# Reading a minibinder's interface with YbeY

Target, endoribonuclease YbeY from the Terrabacteria group: MMLKLTVEFYDDYAPTYKNYRAIFKRIYAKTMKLLDYMTGEFLVEVTITDEERIRALNKEYRAKDAATDVLSFAFNDIKPGHKFKEPFVHLGSIIICVPVAQRQALELGHDARREFKFLFTHGLLHLLGYDHTNEKEEQVMITLQDQIIGKRGGKK

Starting minibinder, 71 residues: PKYKEKASEAVIVFYILFLGRVKDKKARAEAKRKFDEALEQVANSKTEAEAKRVAYSFKKALKEIKAEAEK

Folding the sequences together gives this model.
Amino acid sequence: MMLKLTVEFYDDYAPTYKNYRAIFKRIYAKTMKLLDYMTGEFLVEVTITDEERIRALNKEYRAKDAATDVLSFAFNDIKPGHKFKEPFVHLGSIIICVPVAQRQALELGHDARREFKFLFTHGLLHLLGYDHTNEKEEQVMITLQDQIIGKRGGKK
Amino acid sequence: PKYKEKASEAVIVFYILFLGRVKDKKARAEAKRKFDEALEQVANSKTEAEAKRVAYSFKKALKEIKAEAEK
Repeated sequence: MMLKLTVEFYDDYAPTYKNYRAIFKRIYAKTMKLLDYMTGEFLVEVTITDEERIRALNKEYRAKDAATDVLSFAFNDIKPGHKFKEPFVHLGSIIICVPVAQRQALELGHDARREFKFLFTHGLLHLLGYDHTNEKEEQVMITLQDQIIGKRGGKK
Repeated sequence: PKYKEKASEAVIVFYILFLGRVKDKKARAEAKRKFDEALEQVANSKTEAEAKRVAYSFKKALKEIKAEAEK
């Protein structure tokens, strides 16, 4: 049995903006294997976009009229460790706001590539049933994110 | 049921992202018709598999509408 991972990548921000598809696919593969998804076909959709578009989505679906760094829309109602029976699974959509990610990278003292890695990993864990509604859940997510992409840059 | 909420959310997300990508008036009108149909089909779905199939079929239809608009 083989593991097949597909990233559908969309650049809705700027046609000449950097293509992160290969980087997201590497993170995706590392994440899925770390969480013991070793067989089957899995698809994740990822879009990079601007503040206006992500604000519209945030307003429509979260009743929050504000731009945000990332939104994730899980297609499955699952808990961490869920074992899929289906031969093909669409995990959901991850939408990342480029200007917000760029500002956050500057604030943290690292490049935008590092911030996009973090936001994609964070969104992917949400699609896989992880959440941070309490301190224990938050620590689990932080630990997993650190294992996948290393600790987020320190700041003072 | 949560599977209907998830499938409806997917349909709406696909639609809003399409509207940001495609400005052609005819393409947007066709997408709106498909969107309304997809939401109704999700609401009438009787299983999770059926609702997911509707959402995925709608995504495919949007890709086709976008491709046609770019000719």

The site on the target spans helix, strand and loop. Its helical part includes Arg53, Leu57 and Tyr61. Its strands display the rings of Tyr10, Phe73 and His90 along with the acidic Glu8 and Glu45, while loops contribute Asp12, Phe75 and Asp77. The binder meets this surface with helices 1 and 3.

The structures and binding effects described here come from a structure prediction model, so they are plausible estimates rather than measurements. Each mutant is built on and compared with the baseline, the best design up to that point, beginning with the starting sequence.

## 1. Arg21Leu

What happens when Arg21Leu puts a hydrophobic side chain in place of a charged one in binder helix 1?

Prediction: The mutant is expected to bind more weakly. Leucine still rests against target Tyr10 and Asp12, but lacks arginine's salt bridge to Asp12 and hydrogen bond to Thr47. Binder Lys23 also comes near the like-charged target Arg53, and added packing of binder Leu17 on target Ile95 apparently cannot compensate.

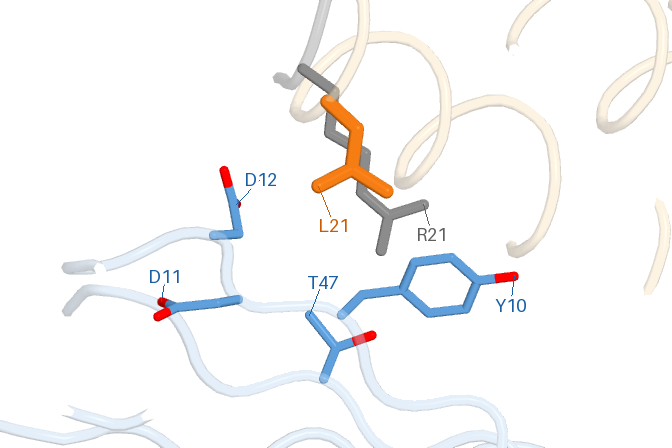
Arg21Leu beside target Tyr10, Asp12 and Thr47, with the old side chain gray, the new one orange and target residues blue. Throughout, dashed lines are the polar contacts of just the one model drawn; only those that persist from model to model count as bonds in the text.

## 2. Ile16Met

How does the binder fare with Ile16Met, which gives helix 1 a longer, unbranched side chain?

Prediction: The substitution is predicted to be advantageous, and it enters the baseline. Isoleucine touches target Leu57, Glu60 and Tyr61, whereas methionine touches Ala56, Leu57 and Glu60. Its flexibility may let it fit this helical surface more comfortably.

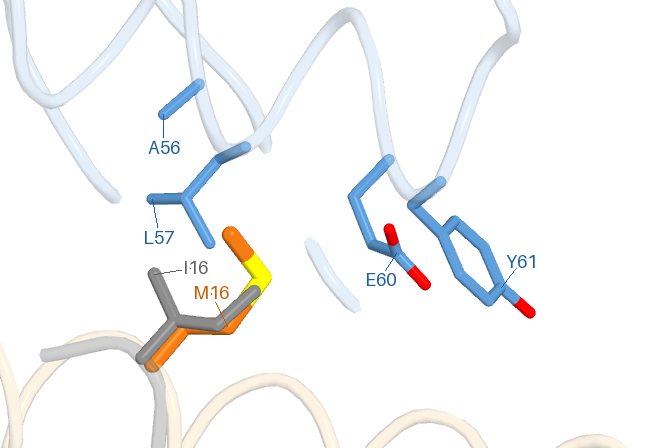
Ile16Met with target Ala56, Leu57, Glu60 and Tyr61.

## 3. Leu17Arg

What does Leu17Arg do by adding a positive charge to helix 1?

Prediction: It is predicted to destabilize the complex. Leucine's contact with target Ile95 gives way to packing on Tyr10 and a salt bridge with Glu45. Although contacts appear at target Asn76 and Asp77, binder Met16 and Arg21 lose some packing. The new charge pair seems not to repay the disturbance.

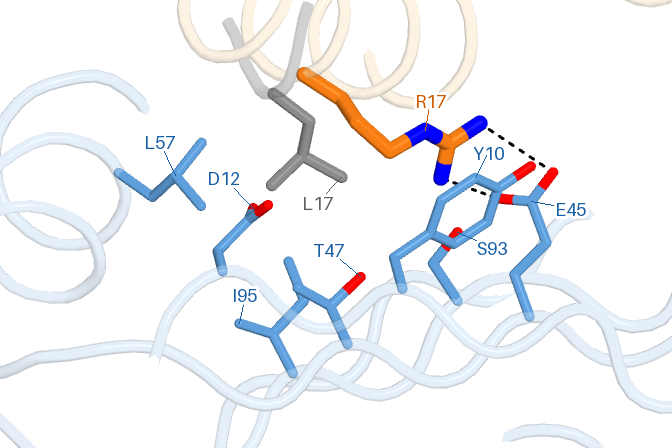
Leu17Arg with target residues including Tyr10, Glu45 and Ile95.

## 4. Lys6Arg

Does Lys6Arg, a charge-preserving substitution in helix 1, make a difference?

Prediction: It is predicted to be tolerated, with no real gain, so the baseline keeps lysine. Lysine lies against target Asp77. Arginine retains that contact, adds a salt bridge to it and reaches target Ala74, but these additions do not show in the outcome.

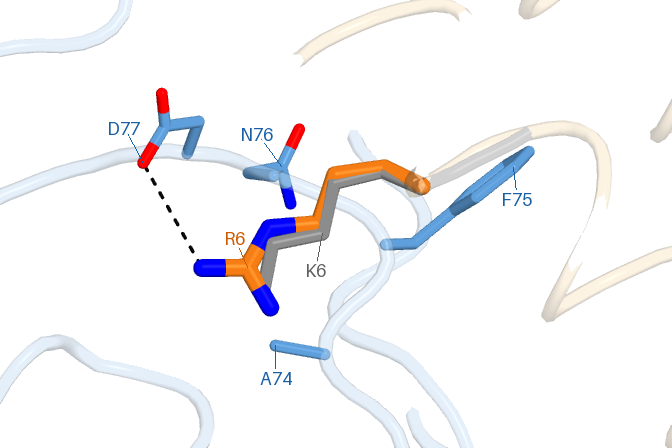
Lys6Arg alongside target Ala74, Phe75, Asn76 and Asp77.

## 5. Leu17Ala

What follows from shortening a helix 1 side chain with Leu17Ala?

Prediction: Weaker binding is predicted. Leucine reaches target Ile95, while alanine makes no consistent contact with the target. Alanine suits helices well, so the missing hydrophobic contact is the likelier cause.

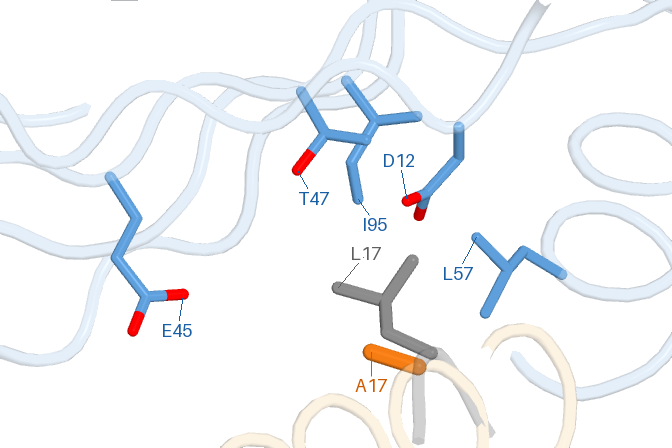
Leu17Ala with target residues including Leu57 and Ile95.

## 6. Lys6Val

How does the complex respond when Lys6Val removes a charge from helix 1?

Prediction: Computed binding is about the same, and the baseline stands. Valine packs against target Phe75 where lysine meets target Asp77, perhaps an even exchange.

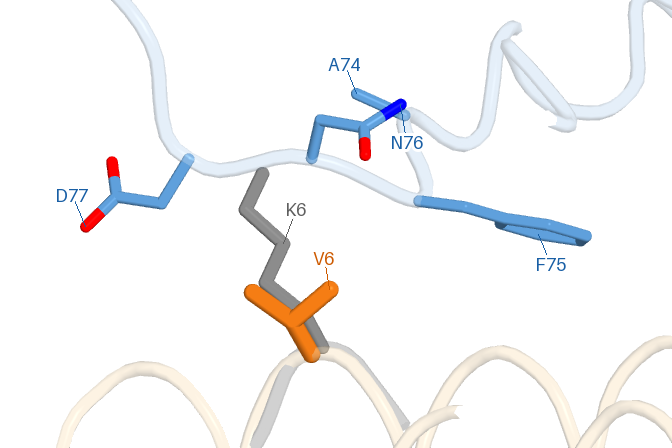
Lys6Val near target Ala74, Phe75, Asn76 and Asp77.

## 7. Leu17Lys

What is the effect of Leu17Lys, which places a flexible amine on helix 1?

Prediction: This substitution is predicted to be severely damaging. Lysine gives up leucine's packing on target Ile95 for a salt bridge to Glu45 and hydrogen bonds to Thr47 and Ser93. Meanwhile, binder Arg21 loses its own hydrogen bond to target Thr47. Competition for that partner, plus the cost of stripping water from a charge, may outweigh the new bonds.

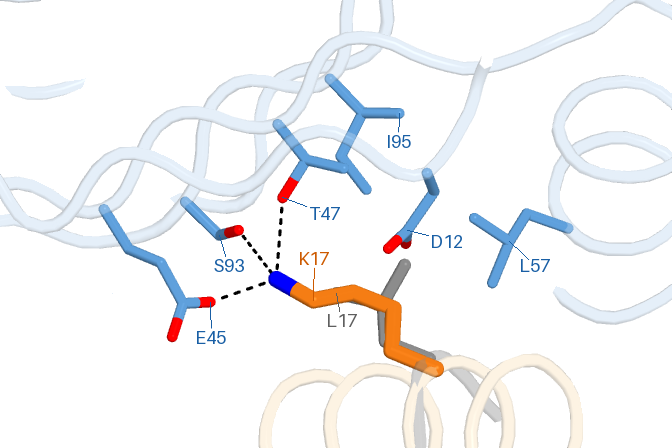
Leu17Lys with target Glu45, Thr47, Ser93 and Ile95.

## 8. Arg21Asn

Where does Arg21Asn, a move to a short, neutral, polar residue in helix 1, leave the binder?

Prediction: It is predicted to bind much more weakly. Asparagine only grazes target Asp12, losing arginine's salt bridge there, its packing on Tyr10 and its hydrogen bond to Thr47. Polarity without reach or charge appears insufficient.

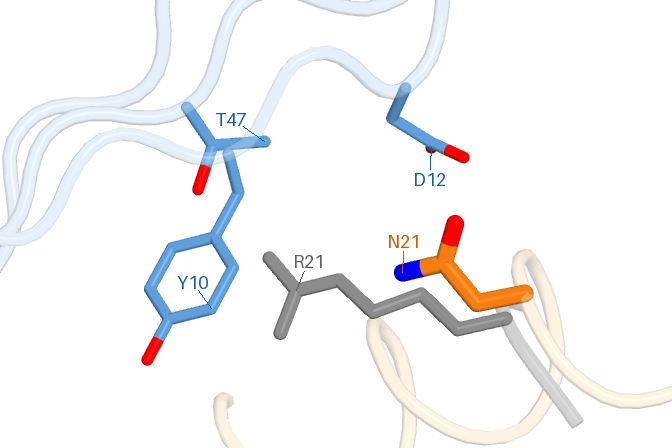
Arg21Asn beside target Tyr10, Asp12 and Thr47.

## 9. Ala55Trp

What happens when Ala55Trp introduces a large aromatic ring on helix 3?

Prediction: The mutant is predicted to bind more tightly and becomes the baseline. Alanine contacts only target Phe75, while tryptophan spans Phe75 and His90. Binder Lys6 also gains contact with target Phe75. The broader packing probably outweighs the loss of a hydrogen bond from binder Lys59 to target His90.

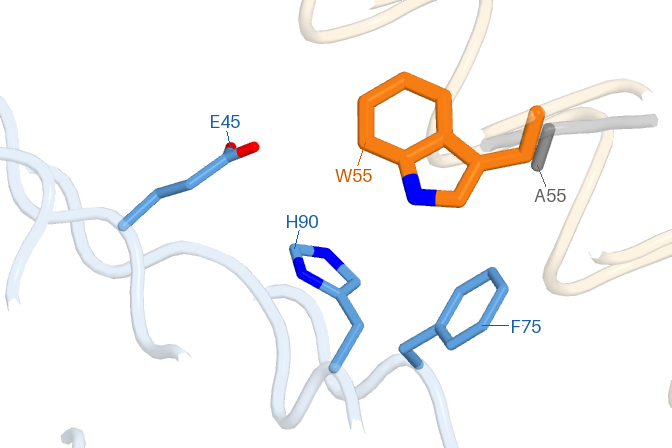
Ala55Trp with target Glu45, Phe75 and His90.

## 10. Glu9Arg

How does the charge reversal Glu9Arg in helix 1 play out?

Prediction: It is predicted to be damaging. Either side chain lies against target Tyr61 and Phe73, but arginine brings a positive charge close to target Arg62, which likely repels it. Arginine also forms a hydrogen bond to the backbone of target Ala74, but binder Lys6 loses its own bond there.

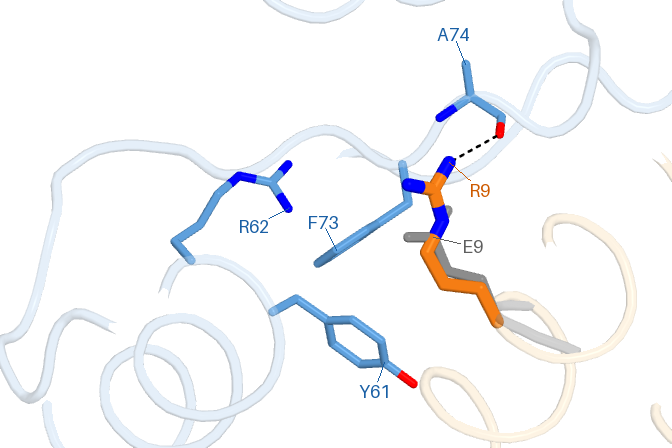
Glu9Arg among target Tyr61, Arg62, Phe73 and Ala74.

## 11. Lys59Leu

What comes of making a helix 3 position hydrophobic with Lys59Leu?

Prediction: The change is predicted to destabilize the complex greatly. Lysine forms salt bridges with target Glu8 and Glu45, whereas leucine hardly reaches Glu45. Depriving these acids of a partner appears to cost far more than a new salt bridge between binder Glu9 and target Arg62 returns.

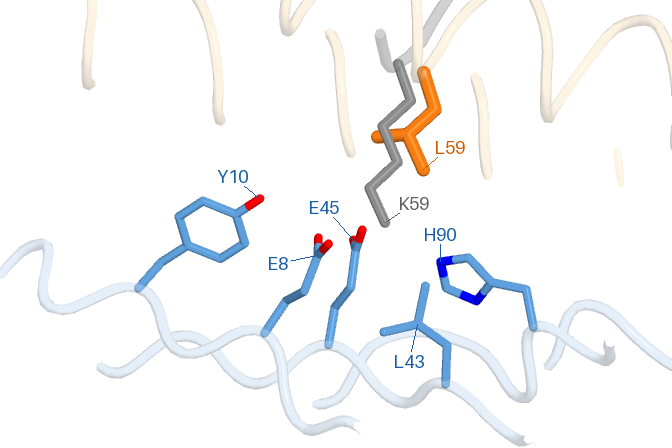
Lys59Leu with target Glu8, Glu45 and His90.

## 12. Arg21Glu

What if Arg21Glu turns a basic residue of helix 1 acidic?

Prediction: Much weaker binding is expected. Arginine engages target Tyr10, Asp12 and Thr47, but with glutamate the model finds no reliable bound arrangement. Repulsion from target Asp12 is plausible, though there are no dependable contacts to confirm it.

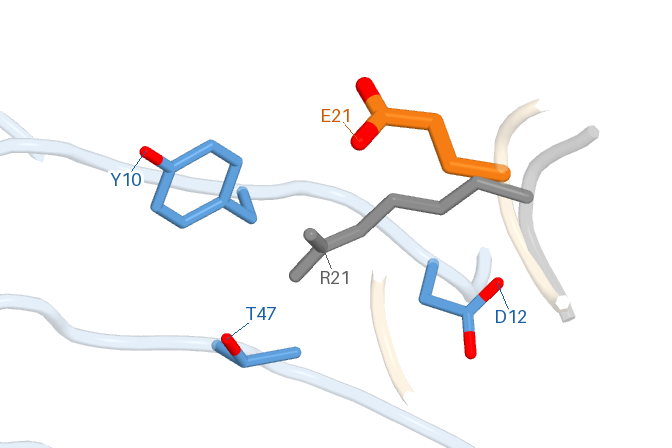
Arg21Glu shown with target Tyr10, Asp12 and Thr47.

## 13. Lys59Met

How does Lys59Met, which keeps a long, unbranched side chain on helix 3, compare with the baseline?

Prediction: It is predicted to be strongly damaging. Methionine settles against target His90, and the salt bridges to Glu8 and Glu45 vanish. New bridges from binder Lys2 and Glu9 to target Asp77 and Arg62, respectively, do not rescue it. Together with the leucine mutant, this suggests that position 59 depends on its charge.

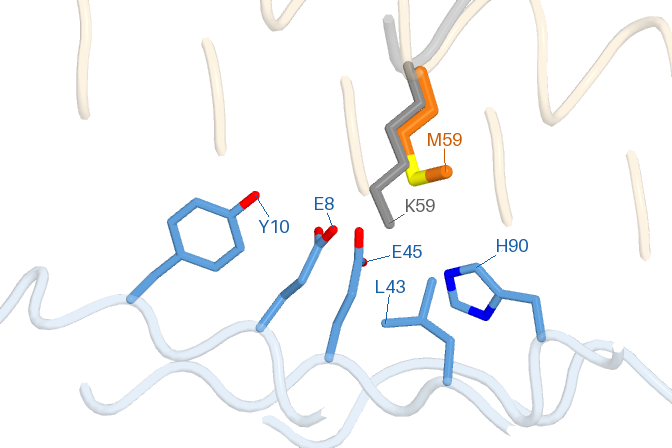
Lys59Met near target Glu8, Glu45 and His90.

## 14. Glu9Asp and Lys52Arg

What do Glu9Asp in helix 1 and Lys52Arg in helix 3, both charge-preserving, do together?

Prediction: The double mutant is predicted to bind far more weakly. Glutamate packs against target Tyr61 and Phe73, but the shorter aspartate merely brushes Tyr61. At binder position 52, arginine keeps the salt bridge to target Glu86 and trades packing on Phe75 for a hydrogen bond to Asn76. Lost aromatic contacts may explain the drop, but neither substitution can be blamed alone.

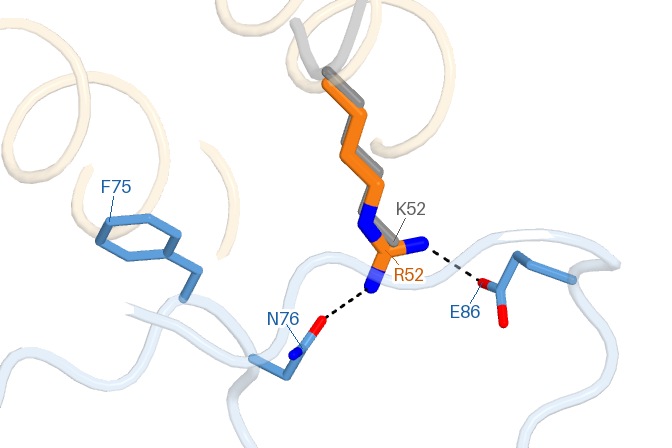
Lys52Arg with target Phe75, Asn76 and Glu86.

## 15. Val13Phe

What results from enlarging a hydrophobic residue of helix 1 with Val13Phe?

Prediction: It is predicted to destabilize the complex severely. Valine nestles among target Leu57, Tyr61 and Phe73, while the phenylalanine mutant yields no trustworthy binding geometry. The ring may simply be too large for that space.

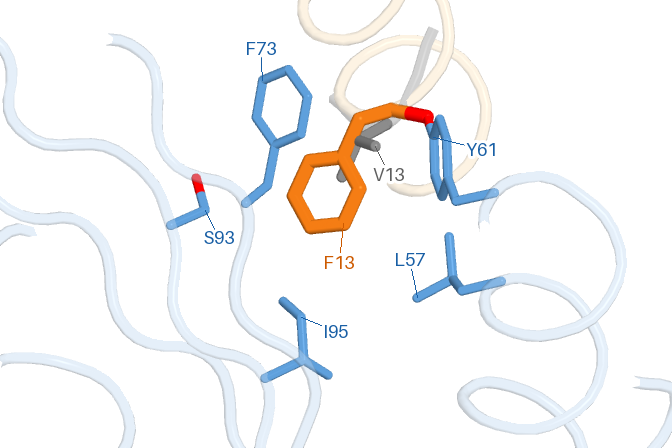
Val13Phe with target residues including Leu57, Tyr61 and Phe73.

## 16. Ile12Gly and Phe14Trp

What is the net effect of Ile12Gly and Phe14Trp, which shrink one helix 1 residue and enlarge another?

Prediction: The pair is predicted to stabilize the complex, and both join the baseline. Glycine gives up most of isoleucine's contact with target Tyr61, which binder Met16 now reaches. Tryptophan keeps phenylalanine's contact with target Glu45 and adds Tyr10, while binder Glu9 gains a salt bridge to target Arg62. The larger ring or the freed space could be responsible, and this mutant cannot separate them.

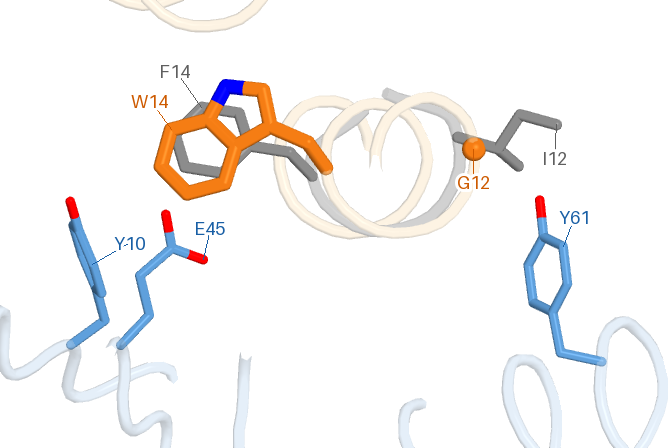
Phe14Trp and Ile12Gly with target Tyr10, Glu45 and Tyr61.

## 17. Lys6Ile

Does Lys6Ile, with its branched hydrophobic side chain on helix 1, shift the balance?

Prediction: It is predicted to be neutral and is not carried forward. Isoleucine touches target Phe75 and Asp77 just as lysine does, although binder Lys52 loses its contact with target Phe75. Position 6 again seems not to need a charge.

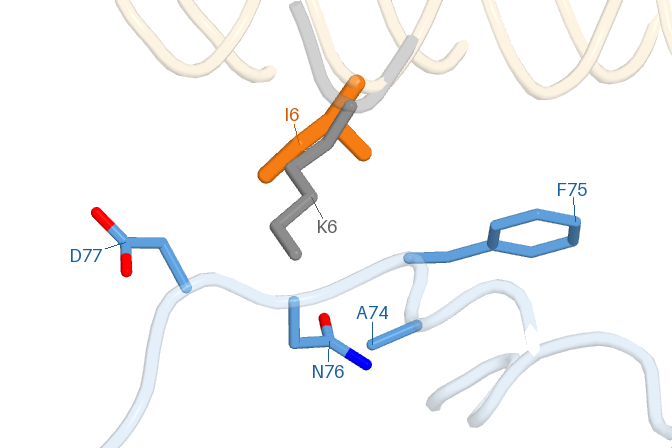
Lys6Ile beside target Ala74, Phe75, Asn76 and Asp77.

## 18. Trp14His and Trp55Ala

What happens when Trp14His in helix 1 and Trp55Ala in helix 3 replace both tryptophans?

Prediction: The combination is predicted to be tolerated, with about equal binding, and the baseline is unchanged. Histidine loses contact with target Tyr10 but stays against Glu45 and forms a hydrogen bond to it. Alanine keeps target Phe75 and loses His90. Binder Lys59 gains packing on target Glu45 and His90, while binder Lys6 parts from target Phe75 and binder Lys52 loses its salt bridge to target Glu86. Since Ala55Trp alone is favorable in an earlier baseline, histidine may be offsetting its reversal, but it is not tested alone.

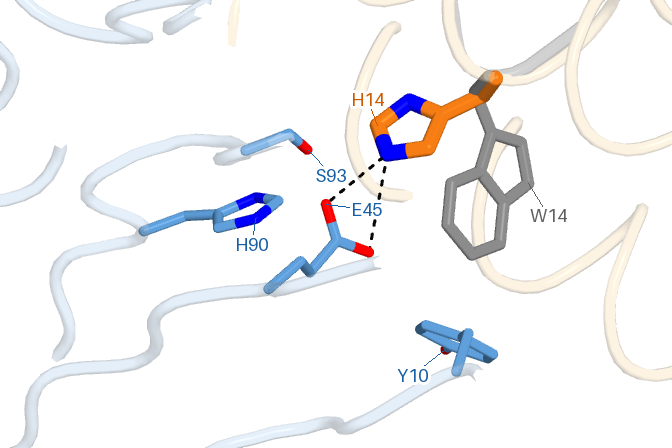
Trp14His with target Tyr10, Glu45, His90 and Ser93.

## What the predictions favor

The best design overall is mutant 16, which carries Ile12Gly, Phe14Trp, Ile16Met and Ala55Trp. It is predicted to bind much more tightly than the start, and its interface is modelled with confidence.

Its sequence: PKYKEKASEAVGVWYMLFLGRVKDKKARAEAKRKFDEALEQVANSKTEAEAKRVWYSFKKALKEIKAEAEK

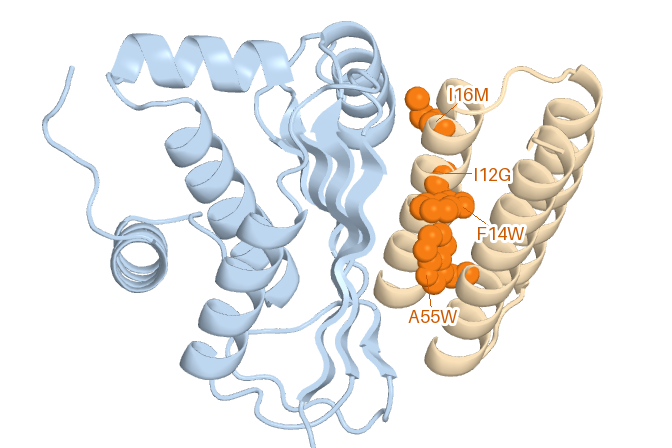
The whole final complex, with the target pale blue, the binder pale orange and side chains that differ from the start as orange spheres.

The predictions favor long, positive side chains facing the target's acids: binder Arg21 at target Asp12, and binder Lys59 at target Glu8 and Glu45. At binder position 9, near target Arg62, they prefer glutamate to arginine.

They also favor hydrophobic residues of suitable size: a compact binder Val13 among target Leu57, Tyr61 and Phe73, a flexible Met16 on the target's helical surface, and Leu17 toward target Ile95. Binder Trp55 over target Phe75 and His90 is favorable, as is binder Trp14 together with Gly12, although His14 with Ala55 does about as well. Binder position 6 accepts basic and branched hydrophobic residues alike.

The changes to avoid, by these predictions, are removing the positive charge at binder position 21 or 59, placing a bulky ring at 13, shortening Leu17 or making it basic, and combining Glu9Asp with Lys52Arg. On this surface, a new salt bridge appears worth little if it displaces good packing.